Editing a nanobody against bacterial ClpS

The target is ClpS, the bacterial ATP-dependent Clp protease adapter protein: MGVSDTATRTQPRTQTRTPPQYKVLLLNDDYTPMDFVVEVLMRFFGKSELEAVRVMLEVHHAGVGVAGVYPFEIAETKVAQVTRAAQQAEYPLQCTLEPE

The starting binder is a nanobody (VHH) of 122 residues: EVQLLESGGGEVQPGGSLRLSCAASGFTSGILSMSWYRQAPGKQREWVSVIIDGSYIMYAESVKGRFTISRDNAKNTLYLQMSSLRAEDTAVYYCTSVVRTGALKYDIREYWGQGTLVTVKP

Structure prediction before any mutation:
Amino acid sequence: MGVSDTATRTQPRTQTRTPPQYKVLLLNDDYTPMDFVVEVLMRFFGKSELEAVRVMLEVHHAGVGVAGVYPFEIAETKVAQVTRAAQQAEYPLQCTLEPE
Amino acid sequence: EVQLLESGGGEVQPGGSLRLSCAASGFTSGILSMSWYRQAPGKQREWVSVIIDGSYIMYAESVKGRFTISRDNAKNTLYLQMSSLRAEDTAVYYCTSVVRTGALKYDIREYWGQGTLVTVKP
Repeated sequence: MGVSDTATRTQPRTQTRTPPQYKVLLLNDDYTPMDFVVEVLMRFFGKSELEAVRVMLEVHHAGVGVAGVYPFEIAETKVAQVTRAAQQAEYPLQCTLEPE
Repeated sequence: EVQLLESGGGEVQPGGSLRLSCAASGFTSGILSMSWYRQAPGKQREWVSVIIDGSYIMYAESVKGRFTISRDNAKNTLYLQMSSLRAEDTAVYYCTSVVRTGALKYDIREYWGQGTLVTVKP
């Protein structure tokens, strides 16, 4: 089992690096209620009520807001959680990710 | 429950400056944000700038470096200092406010002023 892995290989010196980070974004639309956006931010992104209201207002006014910054797998999970919650509530709220 | 009255619009030459004011009255203690929007004739309304929580400020990319939003809390008045004005800044400018209108967080409403016309002559 570990025989192939016991061979000494030339590997780069291990570097401690933060994994690439991704912004999770919420997009404004004309149909999703403001209080649903606040609820999403508190429930899935761990925002306090005050933080969630601020991000909701950024989404509302500027058209997009940053809900959080995470490594890719976590960011992808957050997008999926928000997308499912929006679909279940029948709101068109869009959530996407992009590199920081 | 919040009334918004804009003033300060007018005609200005390209490269000129103008300061818009928006007096807020009524239930101003519930204000969560105040902002400026604009609408040019035949175009969609667009966001210009916002103050959230009285201190967190954002600008649309098209106005960054040229416009400055501010608020005088004692007078409940929002300002937009516009400089380096261009023909494309010609629009009706609207003051808006997002307000929590009661003890419950679910009662959040947006109020709009009547607008003030800014014309930048070609």

The site lies on helices of the target and includes M34, D35, V38 and much of the stretch from E49 to A62. The binder meets it with its three variable loops (CDR1, CDR2 and CDR3) and part of its framework. Numbering is sequential along each chain and follows no antibody scheme.

All structures and binding effects here are computed predictions, not experimental findings. Each candidate is made from the best design so far, called the incumbent, and compared with it.

1. Problem: Binder Y56 in CDR2 rests against target R54 and E58 and hydrogen bonds to the latter. Which way, if any, does Y56E move predicted binding? Solution: Neither way, so the starting design remains the incumbent. The glutamate forms a salt bridge with target R54 but gives up E58, apparently an even trade.

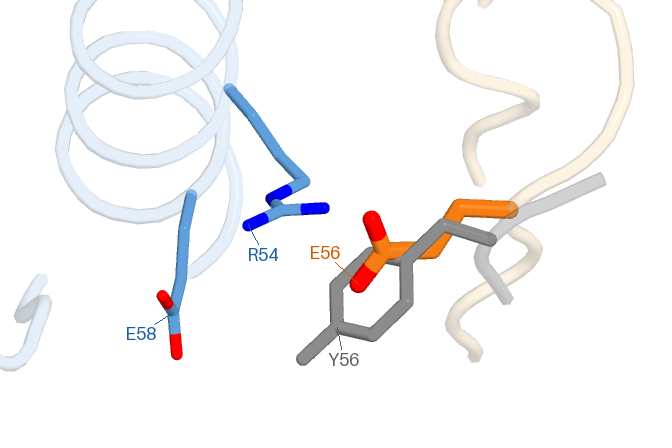
Y56E beside target R54 and E58, with the old side chain in gray, the new one in orange and target residues in blue. Dashes in these pictures mark polar contacts in a single prediction; some don't hold up in repeat predictions, and the text doesn't count them.

2. Problem: Binder I108 in CDR3 only grazes target M34. Does I108T weaken or strengthen the modelled association? Solution: It does neither, and the edit is dropped. Threonine settles against target M34, and binder Y106 gains contact with target V38 and V53. The added packing may be offset by placing a polar group beside methionine.

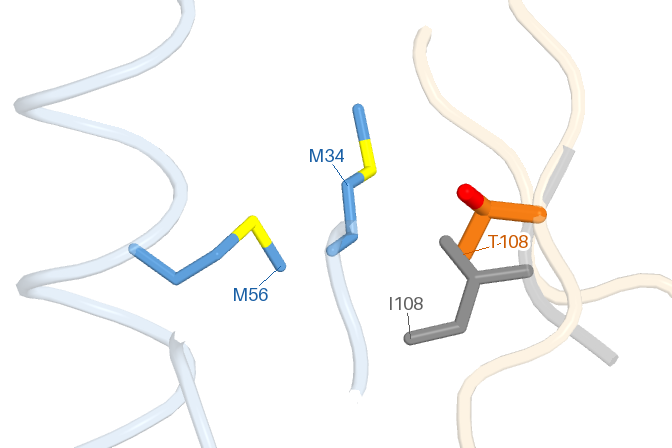
I108T with target M34 and M56.

3. Problem: Binder Y106 in CDR3 lies against target D35. Does Y106L hurt predicted binding? Solution: No, it helps, and this candidate becomes the incumbent. Leucine touches both D35 and V38 of the target. Tyrosine also reaches V38 in candidate 2 without benefit, so the likely advantage is how the smaller, nonpolar side chain fits there.

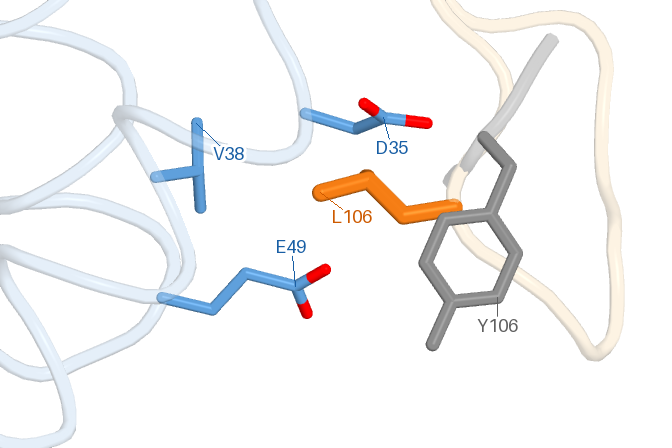
Y106L with target D35, V38 and E49.

4. Problem: Binder S33 in CDR1 touches target L57 and hydrogen bonds to H61, while binder I108 now lies against target M34 and M56. Is the S33L, I108V variant expected to bind worse? Solution: Yes, far worse, and neither edit is kept. No reliable bound arrangement emerges. Leucine cannot make serine's hydrogen bond and may crowd the site, but its effect cannot be separated from that of the valine.

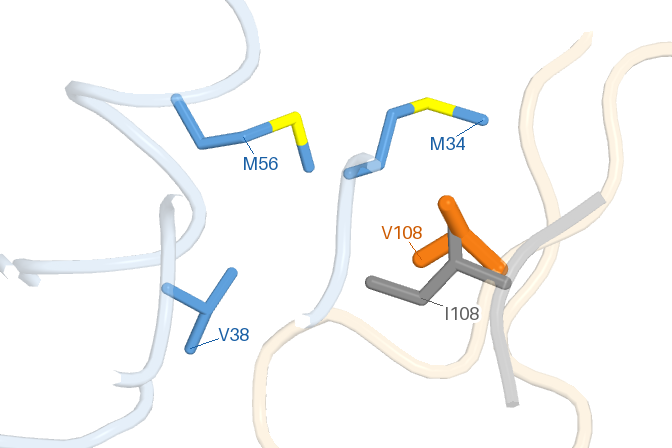
I108V, overlaid on the earlier design's pose, with target M34, V38 and M56.

5. Problem: Binder E110 in CDR3 sits against target H60 and hydrogen bonds to it. Is E110Y neutral as far as predicted binding goes? Solution: No, it is severely detrimental, and the incumbent stays. The binder's placement becomes uncertain, so new contacts are unknown. A bulky aromatic ring is probably a poor substitute for a carboxylate paired with histidine.

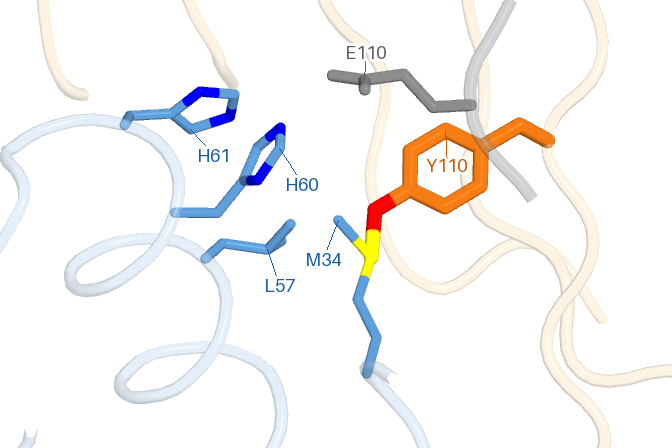
E110Y with target M34, L57, H60 and H61.

6. Problem: Binder D53 in CDR2 forms a salt bridge with target R54. For D53L, give the direction of any change in computed binding. Solution: Upward: it improves, and D53L joins Y106L in the incumbent. Leucine loses the charge pairing and packs against target R54 instead. Arginine has a hydrocarbon stem, and covering it may be worth more than a salt bridge that competes with water.

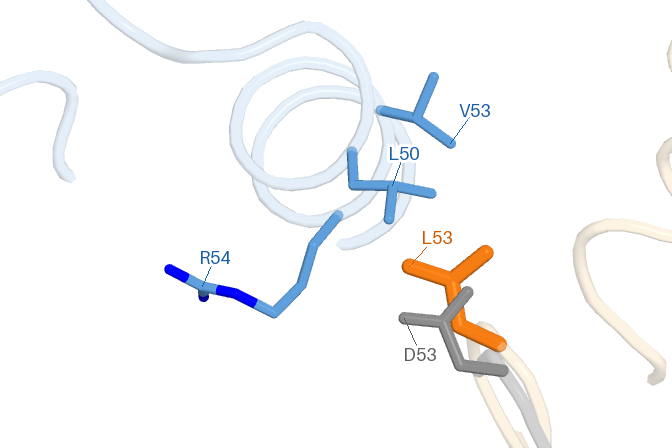
D53L with target L50, V53 and R54.

7. Problem: Binder L53 and Y56 both lean on target R54. Do L53G and Y56N together weaken or strengthen the predicted association? Solution: They weaken it greatly and are discarded. The complex cannot be modelled with confidence. Both edits remove bulk around the arginine, which plausibly costs packing, though neither can be blamed alone.

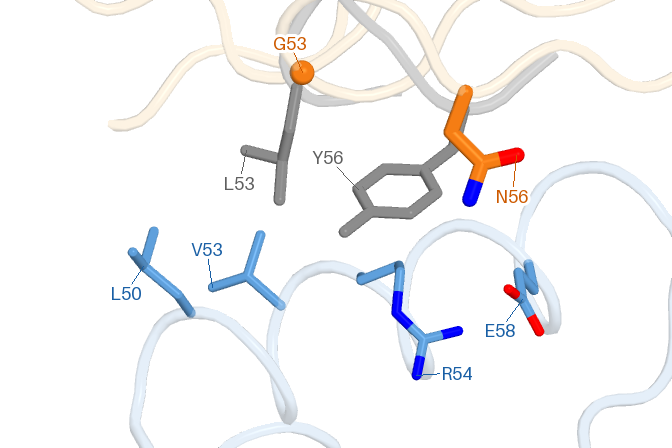
L53G and Y56N, overlaid on the earlier design's pose, with target L50, V53, R54 and E58.

8. Problem: Binder S35 in CDR1 makes only light contact with target H61. Does S35G hurt modelled binding? Solution: Yes, badly, so serine stays. Glycine has no lasting contact with the target. So small a lost contact hardly explains the result; glycine may also loosen the part of the binder that surrounds the histidine.

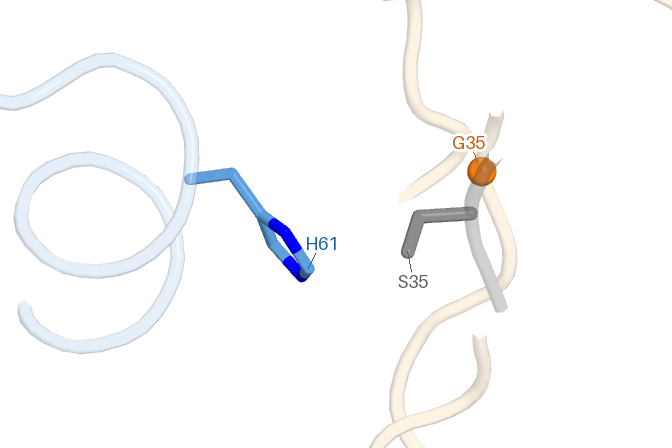
S35G with target H61.

9. Problem: Binder T101 in CDR3 has no persistent contact with the target. Is the T101V variant predicted to bind worse? Solution: Yes, worse, and the incumbent stands. Valine does not engage the target either, so the contacts offer no explanation. Threonine's hydroxyl might help shape the loop.

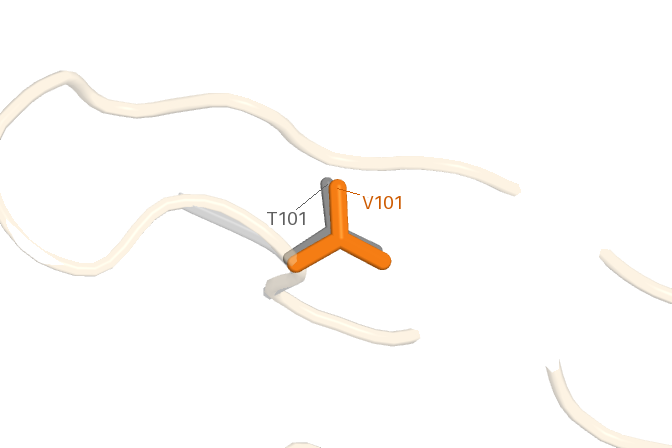
T101V, with no target residue near enough to be drawn.

10. Problem: Binder M58 in CDR2 rests on target E58. Is M58R a neutral edit for computed binding? Solution: Yes, essentially neutral, and it is not adopted here. The arginine only brushes the glutamate and forms no salt bridge, which suggests that merely bringing opposite charges near each other is not enough.

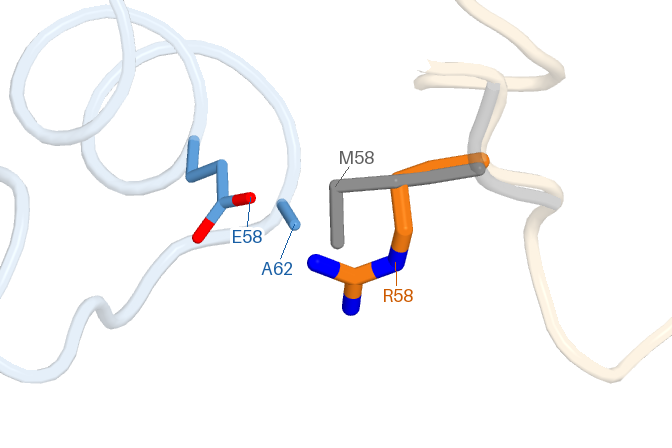
M58R with target E58 and A62.

11. Problem: In CDR3, binder K105 has no stable target contact, and binder I108 touches target M34. In which direction, if any, do K105L and I108T shift predicted binding? Solution: There is no clear shift, and both are dropped. The leucine reaches target E49 and V53, while the threonine only skims M34. Elsewhere, binder L32 and S33 lose their packing on target V53 and L57 respectively, and binder R100 loses its salt bridge to target E49. Gains and losses seem to cancel.

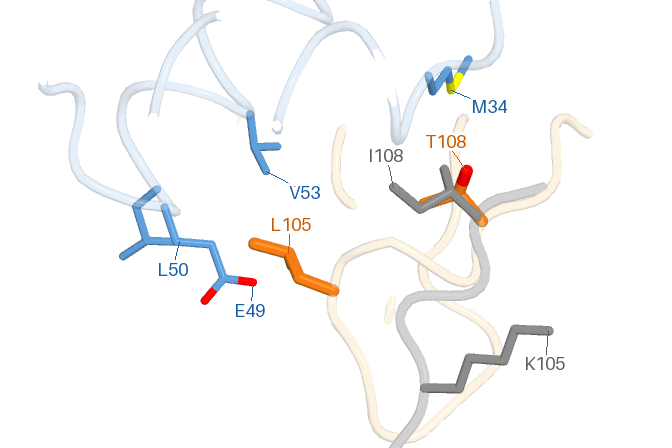
K105L and I108T, with the old binder overlaid on the new pose, beside target M34, E49, L50 and V53.

12. Problem: Binder I52 in CDR2 lies across target R54, L57 and E58, and binder L106 meets target D35 and V38. Do I52K and L106K weaken or strengthen the modelled association? Solution: They weaken it sharply, and the incumbent holds. No trustworthy placement is found. Despite acidic neighbors at both positions, burying lysine in place of nonpolar side chains is probably costly, although each edit's share is unknown.

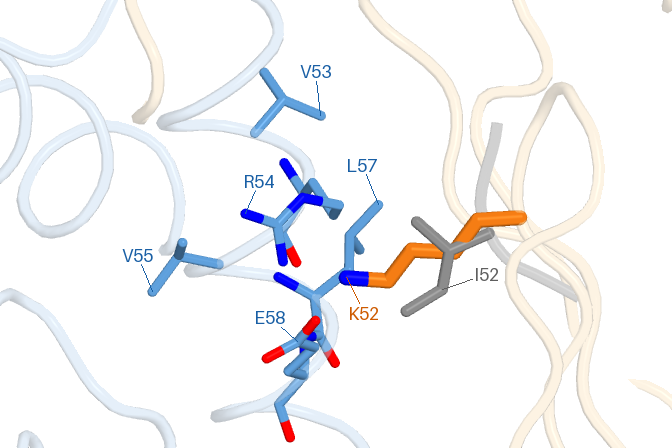
I52K, overlaid on the earlier design's pose, with target R54, L57, E58 and their neighbors.

13. Problem: Binder Y56 contacts target R54 in the incumbent. Does Y56D hurt predicted binding? Solution: No, it is essentially unchanged, and tyrosine is retained. Aspartate stays against the arginine and adds a salt bridge. As with Y56E, the charge pair appears only to make up for the lost ring.

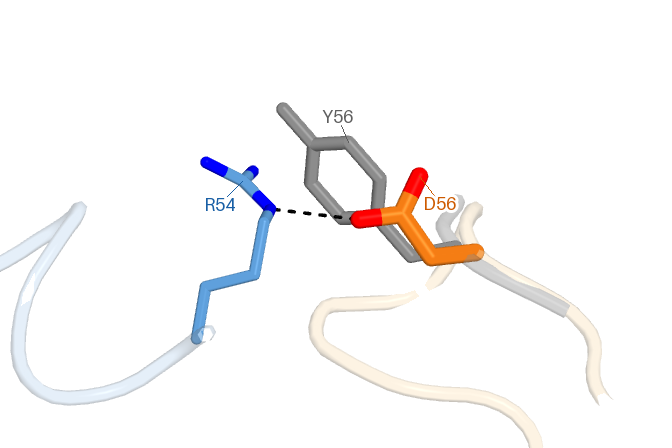
Y56D with target R54.

14. Problem: Binder L53 presses on target R54, and binder T96 in CDR3 just reaches target H61. Is the L53N, T96Q variant expected to bind worse? Solution: Yes, much worse, and it is set aside. Asparagine only grazes target L50, as glutamine does target H60 and H61. Binder S35 gains a hydrogen bond to target H61, and the backbone of binder I108 gains one to target D35. However, binder I52 and E110 lose their packing on target E58 and H60 respectively, and binder D107 approaches the like-charged target D35. Lost packing and repulsion may outweigh the new bonds, with either edit or both responsible.

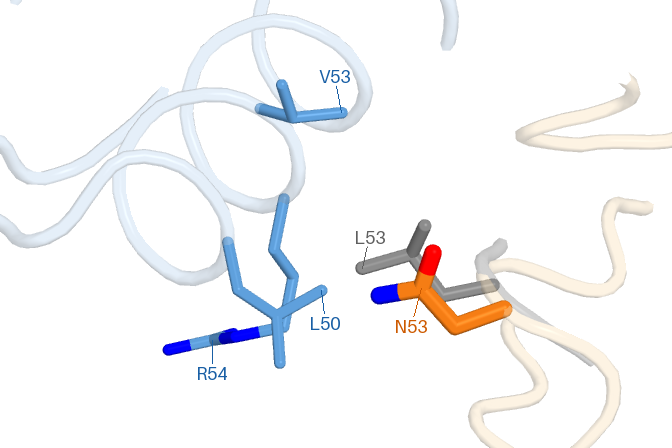
L53N with target L50, V53 and R54.

15. Problem: Binder M58 touches target E58, and binder I108 touches target M34. Are M58R and I108L together neutral for predicted binding? Solution: No, they are beneficial, and both enter the incumbent. Arginine now forms a salt bridge with target E58 and leucine keeps contact with M34, although binder L32 and Y37 lose their packing on target V53 and H61 respectively. Since M58R alone is neutral, the leucine may fit better itself or help the charges align; it is not tested alone.

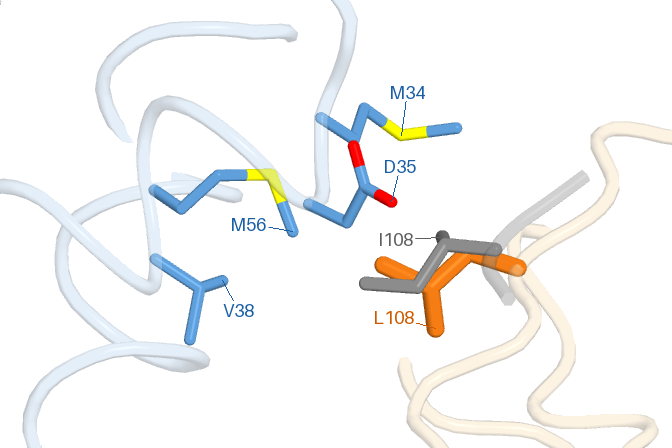
I108L with target M34, D35, V38 and M56.

16. Problem: Binder L53 now nestles against target L50 and R54. For L53D, give the direction of any change in modelled binding. Solution: Steeply downward, so leucine stays. Aspartate makes only faint contact with target R54 and does not recover its earlier salt bridge. This single edit supports the inference that the patch prefers a nonpolar partner.

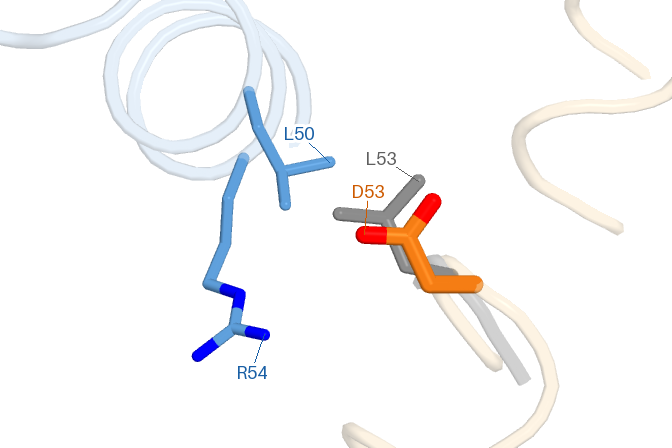
L53D with target L50 and R54.

17. Problem: Binder S33 contacts target L57 and hydrogen bonds to H61, while binder L108 rests on target M34. Do S33I and L108I weaken or strengthen the computed association? Solution: They weaken it greatly and are not carried forward. The bound arrangement is too uncertain to show contacts. Earlier incumbents tolerate isoleucine at 108, so suspicion falls on replacing the small, polar serine, though that edit is not isolated.

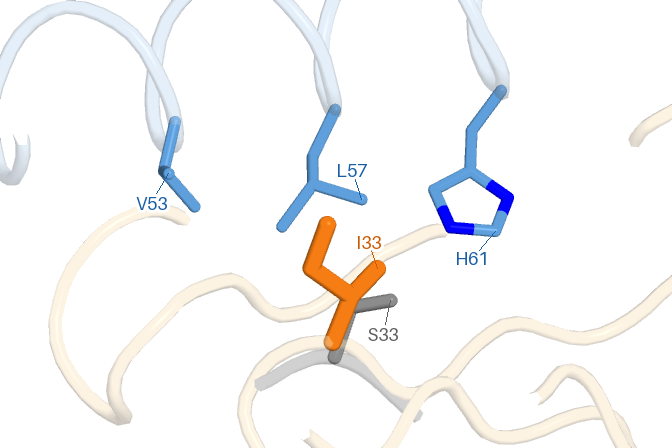
S33I, overlaid on the earlier design's pose, with target V53, L57 and H61.

18. Problem: Binder L53 lies against target L50 and R54, whereas binder K105 has no regular partner on the target. Do L53D and K105R hurt predicted binding? Solution: Yes, severely, and the incumbent stays. Neither new side chain holds a target contact. L53D alone causes a large drop in candidate 16, so the missing leucine probably accounts for this one, with no sign of rescue by arginine.

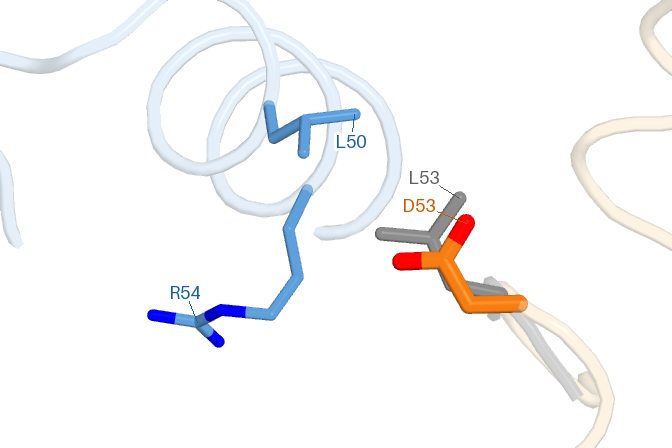
L53D beside target L50 and R54.

The best design overall is candidate 15, which carries D53L, M58R, Y106L and I108L. It is predicted to bind far better than the starting nanobody, and its interface is modelled with confidence.

Its sequence is: EVQLLESGGGEVQPGGSLRLSCAASGFTSGILSMSWYRQAPGKQREWVSVIILGSYIRYAESVKGRFTISRDNAKNTLYLQMSSLRAEDTAVYYCTSVVRTGALKLDLREYWGQGTLVTVKP

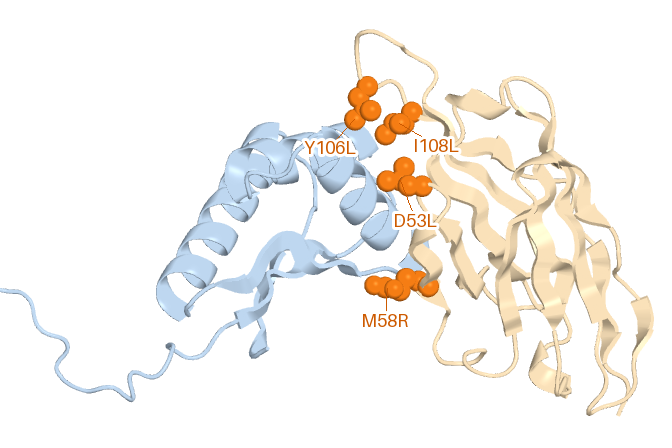
The whole final complex, with the target in pale blue, the binder in pale orange and side chains that differ from the start as orange spheres.

Against this target, the predictions favor nonpolar packing along the helices. The clearest cases are leucine at binder position 53, against target L50 and R54, and leucine at binder position 106, against target D35, V38 and V53. Binder I52 covers target R54, L57 and E58, and binder V98 spans target M34 and L57. Binder L108 on target M34 is favored in combination with binder R58, which pairs with target E58.

Around the target's histidines, the predictions favor keeping the polar side chains. Binder S33 and Y37 hydrogen bond to target H61, with binder S35, W47 and V50 packed around it, and binder E110 hydrogen bonds to target H60. Further along the helix, binder R100 pairs with target E49. Of these binder residues, only S33, S35 and E110 are probed by edits. Binder position 56 is more forgiving, accepting tyrosine, glutamate or aspartate about equally.

The predictions disfavor binder aspartate at 53, glycine at 35, tyrosine at 110 and, less strongly, valine at 101. On the weaker evidence of paired edits, they also argue against bulky nonpolar residues at 33, glycine or asparagine at 53, and lysine at 52 and 106. No single edit that adds a salt bridge improves predicted binding, so nonpolar packing is best not traded away for a charge pair.